Scientist: The target is a DUF4160 domain-containing protein from Acetobacteraceae: MPTVLRFAGFRVVIYPNDHHPAHVHVIGGDGEAVFVIGKPARLIRSTGLSARDITTAQDVIEKNAEKLIQEWSAIHGNRN

The starting binder is a nanobody: QVQLVESGGGSVQAGGSLRLSCAASGSSLNYYMVAWFRQAPGKGREGVAVILNRARYADAVKGRFTISQDNAKNTLYLQMNSLKPEDTAMYYCAAVSLEDMRKPNMKEEEFAYWGQGTQVTVSS

How does it sit?

Colleague: All structures and binding effects here are computed, not measured, and numbering runs sequentially along each chain. The binder's CDR1 and CDR2 loops meet a helical surface that includes the target's D59, V60, E62, K63 and K67. CDR3 reaches the target's strand residues R6 and F7, loop residue A8, and helical R52 and T56.

Scientist: Will the target be bound less tightly after R54F, in CDR2?

Colleague: Yes, far less tightly, by prediction. The binder's R54 forms salt bridges with the target's D59 and E62, and the candidate has no reliable placement. Phenylalanine cannot pair with those acids, which probably explains the loss.

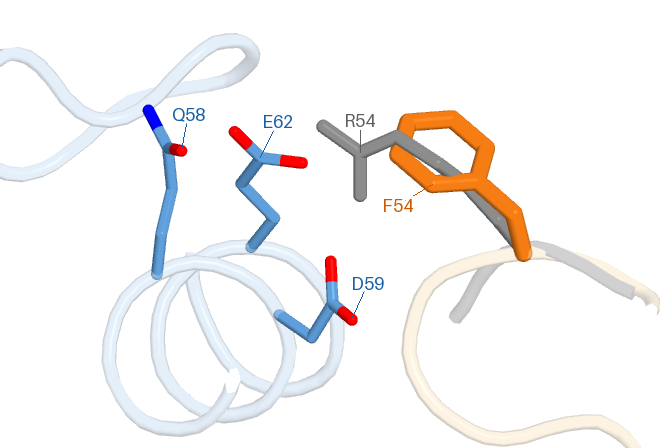
R54F laid onto the earlier pose near target Q58, D59 and E62, with the old side chain gray, the new one orange and target residues blue. Dashes in these pictures mark polar contacts in a single prediction; some don't hold up in repeat predictions, and the text doesn't count them.

Scientist: Do R56K in CDR2 and K103H in CDR3 leave predicted binding unchanged?

Colleague: No, it goes up, and this becomes the working design. Binder position 56 has no steady contact either way. K103 puts a positive charge near the target's R52, whereas the largely neutral histidine rests against that arginine. Relief of repulsion is plausible, though neither substitution is tested alone.

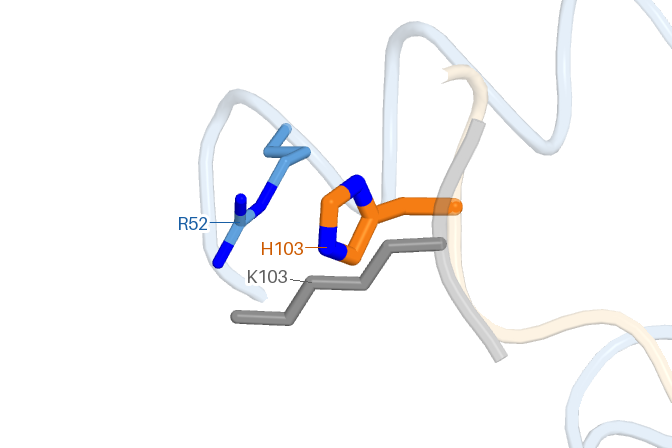
K103H beside target R52.

Scientist: Is N53D in CDR2 with L98F in CDR3 predicted to be beneficial, detrimental or neutral?

Colleague: Strongly detrimental. The binder's N53 lies against the target's D59 and hydrogen-bonds to E62. Its L98 nestles against the target's F7 and V60, with a backbone-to-backbone hydrogen bond to A8. The candidate finds no convincing pose. Aspartate may repel the acids, or phenylalanine may crowd the leucine's site.

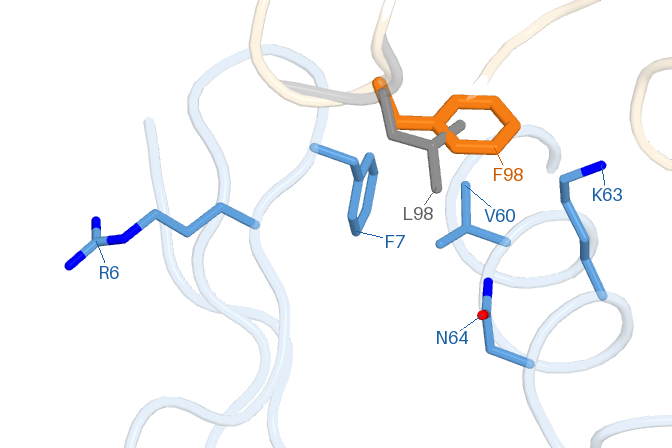
L98F laid onto the earlier pose near target R6, F7, V60, K63 and N64.

Scientist: Do L29N and Y31F, both in CDR1, tend to improve or spoil modelled binding?

Colleague: They spoil it badly. In the working design, L29 grazes the target's K63, while Y31 leans on the target's L5 and K67. The candidate's placement is uncertain. It trades a hydrophobic side chain for a polar one and removes a hydroxyl, but the contacts don't reveal which matters.

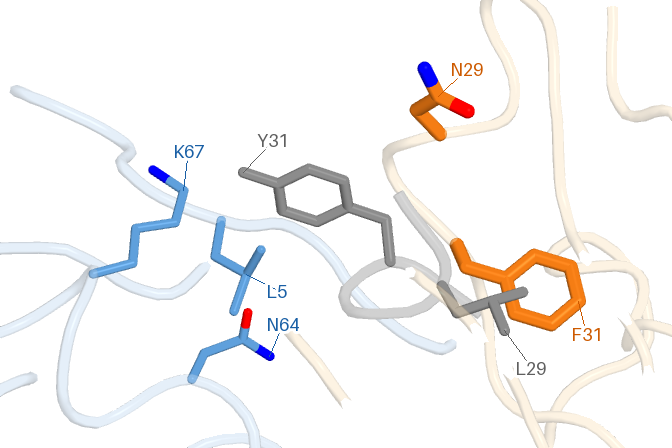
Y31F and L29N laid onto the earlier pose near target L5, N64 and K67.

Scientist: Would Y32R in CDR1 with L98G be expected to bind less well than the working design?

Colleague: Yes, much less well. The binder's Y32 has a backbone hydrogen bond to the target's K63, and no dependable pose emerges after the change. Arginine may bring unwelcome charge near that lysine, while glycine removes the side chain that meets the target's F7 and V60.

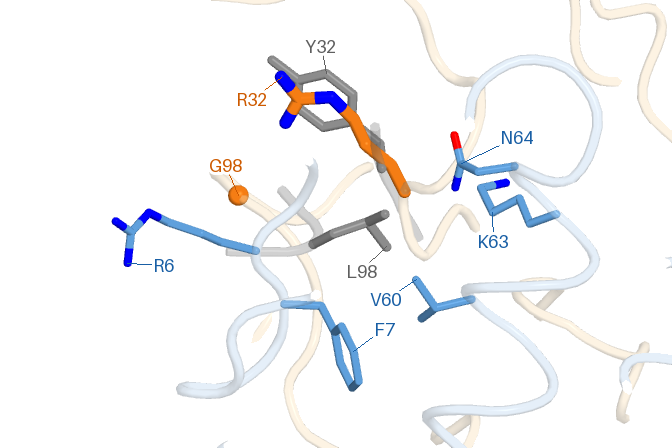
L98G and Y32R laid onto the earlier pose near target R6, F7, V60, K63 and N64.

Scientist: Is the candidate with A55G in CDR2 and F111Y in CDR3 going to bind worse?

Colleague: No, it is predicted to bind better, and both substitutions join the working design. Neither position touches the target steadily, before or after, so contacts don't explain the gain. An effect on loop shape is conceivable.

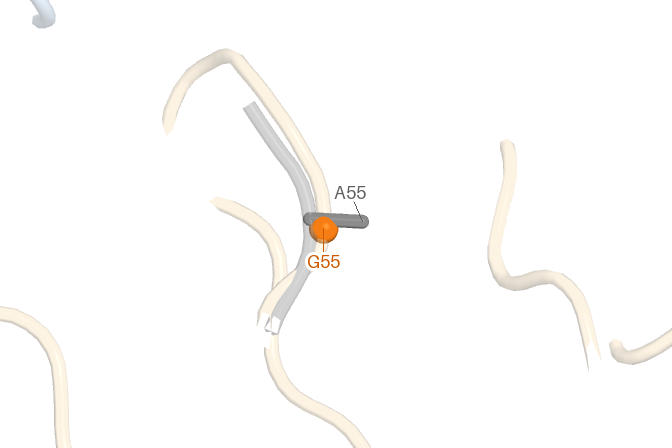
A55G, with no target residue close enough to draw.

Scientist: Will the target be held less tightly after H103R and P104R in CDR3?

Colleague: Yes, less tightly in the prediction. The binder's H103 now hydrogen-bonds to the target's R52. Arginine keeps contact but loses that bond and restores like charge. Position 104 goes from brushing the target's T56 to brushing D59, and the binder's L52 stops leaning on the target's K63. Repulsion may contribute, as may losing proline's rigidity.

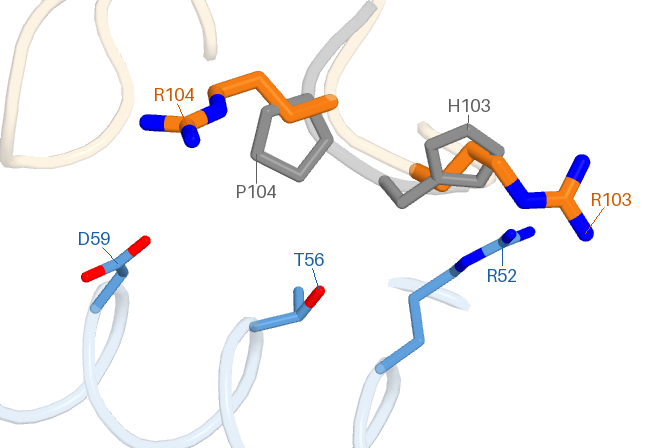
H103R and P104R near target R52, T56 and D59.

Scientist: Do Y32K and L98T leave computed binding unchanged?

Colleague: No, it drops sharply, and the candidate cannot be placed with confidence. Lysine puts positive charge at the position that bonds to the target's K63, and threonine is shorter and more polar than the leucine against F7 and V60. Either could be responsible.

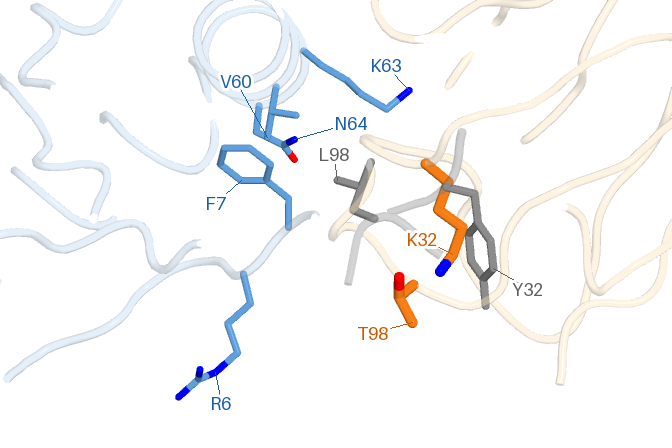
L98T and Y32K laid onto the earlier pose near target R6, F7, V60, K63 and N64.

Scientist: Which label fits the prediction for L52W in CDR2 with E99Y in CDR3: beneficial, detrimental or neutral?

Colleague: Detrimental, by a wide margin. The binder's L52 fits against the target's D59, V60 and K63, with a backbone hydrogen bond to K63, while E99 lies along the target's R6. No trustworthy pose remains. Tryptophan may be too bulky, and tyrosine removes a negative charge beside an arginine.

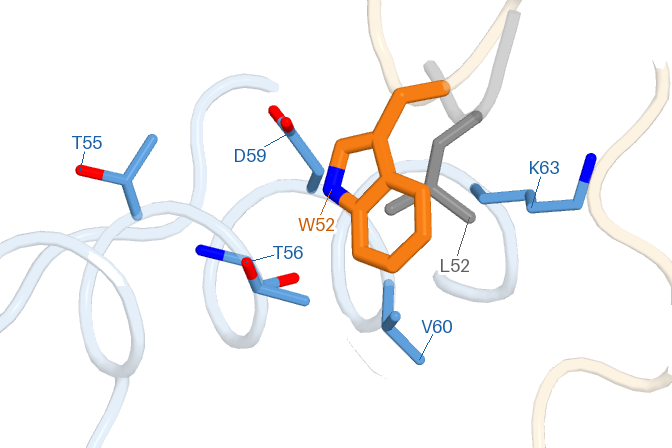
L52W laid onto the earlier pose near target T55, T56, D59, V60 and K63.

Scientist: Does L52F alone tend to improve or spoil predicted binding?

Colleague: It spoils it severely, leaving the placement unresolved. This time the loss belongs to one substitution. I infer that an aromatic ring fits poorly where leucine meets the target's D59, V60 and K63.

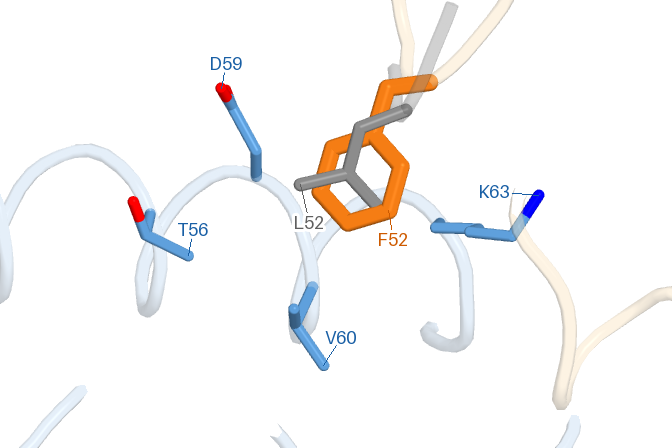
L52F near target T56, D59, V60 and K63.

Scientist: Would M101I, in CDR3, bind less well than the working design?

Colleague: Yes, far less well, as modelled. Methionine rests on the target's A8, which isoleucine only skims, and the binder's L52 loses its packing against the target's K63. A long, flexible side chain seems to fit where a shorter, branched one doesn't.

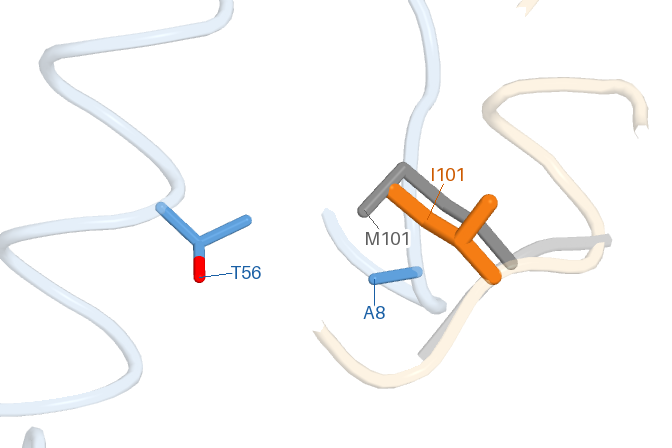
M101I near target A8 and T56.

Scientist: Is L29R with L52I predicted to bind worse?

Colleague: Yes, much worse, with no credible pose. Arginine adds positive charge where the binder's L29 grazes the target's K63, and isoleucine moves the branch point of a side chain pressed against the helix. This pair alone can't separate those effects.

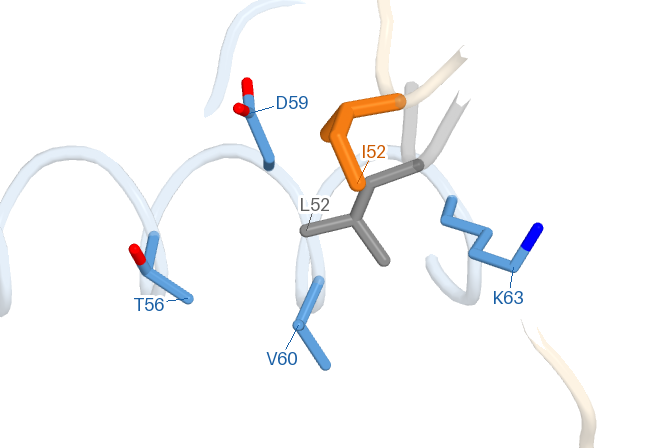
L52I laid onto the earlier pose near target T56, D59, V60 and K63.

Scientist: Will binding be less tight after L52I with N53S?

Colleague: No, it is expected to be about equally tight, so the working design stays. Both new residues keep their predecessors' contacts. The binder's N30 gains a backbone hydrogen bond to the target's N64, and its R54 bonds to the target's Q58, but H103 loses its bond to the target's R52. Isoleucine looks tolerable here, which casts suspicion on L29R in the previous candidate.

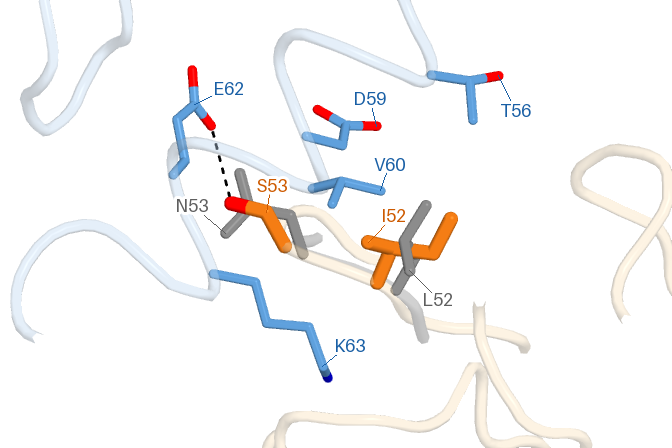
L52I and N53S near target T56, D59, V60, E62 and K63.

Scientist: Does L52I with L98I leave predicted binding unchanged?

Colleague: No, it falls steeply. Both keep their backbone hydrogen bonds, but I52 no longer leans on the target's K63, and I98 holds F7 while losing V60. The binder's L29 gains a backbone bond to K63, and H103 loses its bond to the target's R52. Since L52I is tolerated alongside N53S, L98I is the likelier cause, though it isn't isolated.

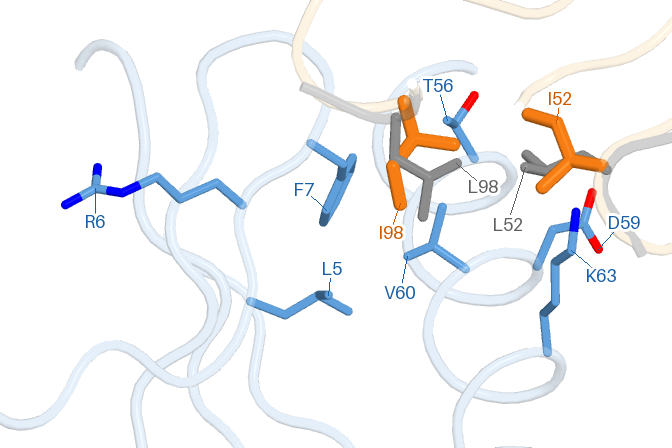
L98I and L52I near target L5, R6, F7, T56, D59, V60 and K63.

Scientist: How would you label the modelled effect of L29Y with Y32E: beneficial, detrimental or neutral?

Colleague: Heavily detrimental. Both positions contact the target's K63 in the working design, and the candidate has no well-defined pose. Glutamate might seem a good partner for lysine, but Y32 bonds through its backbone. Losing its ring, or adding one at 29, may disturb CDR1.

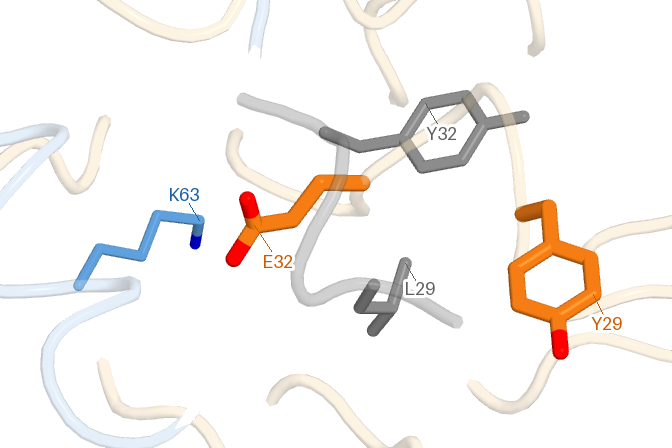
Y32E and L29Y laid onto the earlier pose near target K63.

Scientist: Does N53V tend to improve or spoil binding?

Colleague: It is predicted to improve it, and is carried forward. Valine gives up asparagine's hydrogen bond to the target's E62 but sits against D59, E62 and K63, while the binder's L52 loses contact with the target's V60. Packing against the carbon portions of these charged side chains apparently outweighs the lost bond.

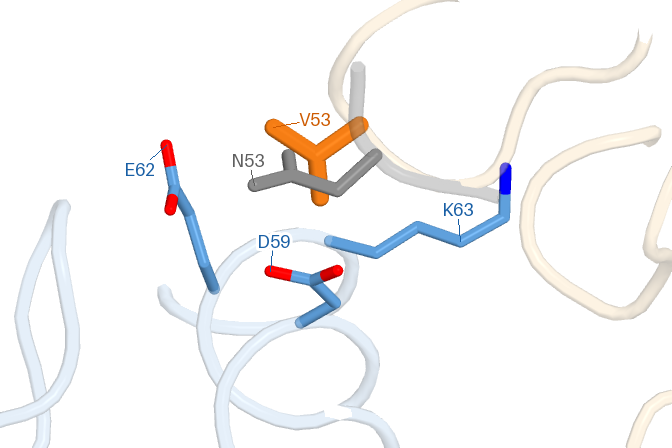
N53V near target D59, E62 and K63.

Scientist: Which design is best overall?

Colleague: The one carrying N53V, A55G, R56K, K103H and F111Y: QVQLVESGGGSVQAGGSLRLSCAASGSSLNYYMVAWFRQAPGKGREGVAVILVRGKYADAVKGRFTISQDNAKNTLYLQMNSLKPEDTAMYYCAAVSLEDMRHPNMKEEEYAYWGQGTQVTVSS

It is predicted to bind far better than the starting design, with moderate confidence in the interface. Its framework residue Q69 also hydrogen-bonds to the target's K63.

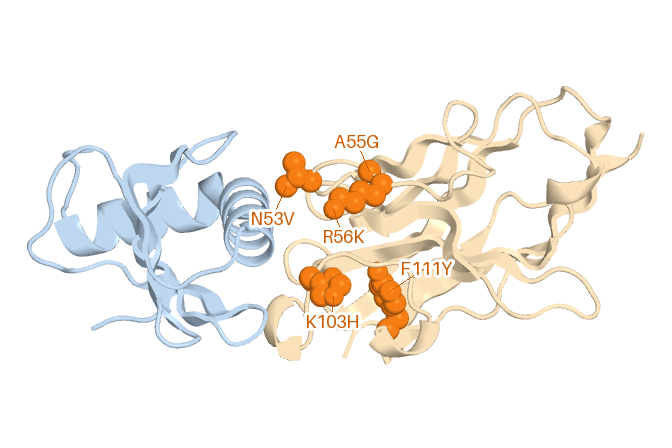
The final complex, with the target pale blue, the binder pale orange and side chains that differ from the start as orange spheres.

Scientist: What does this target want from a binder?

Colleague: In CDR2, the predictions favor arginine at 54 for the target's D59 and E62, a compact valine at 53, and an aliphatic side chain at 52, preferably leucine. In CDR3, they favor leucine at 98 against the target's F7 and V60, methionine at 101 over A8, and histidine at 103 beside the target's R52. With evidence only from paired substitutions, they also support keeping the binder's L29, Y31, Y32, E99 and P104, and adopting G55, K56 and Y111. They argue against aromatic rings at binder positions 52 and 54, isoleucine at 101 and, more tentatively, isoleucine at 98 or positive charge facing the target's R52 and K63.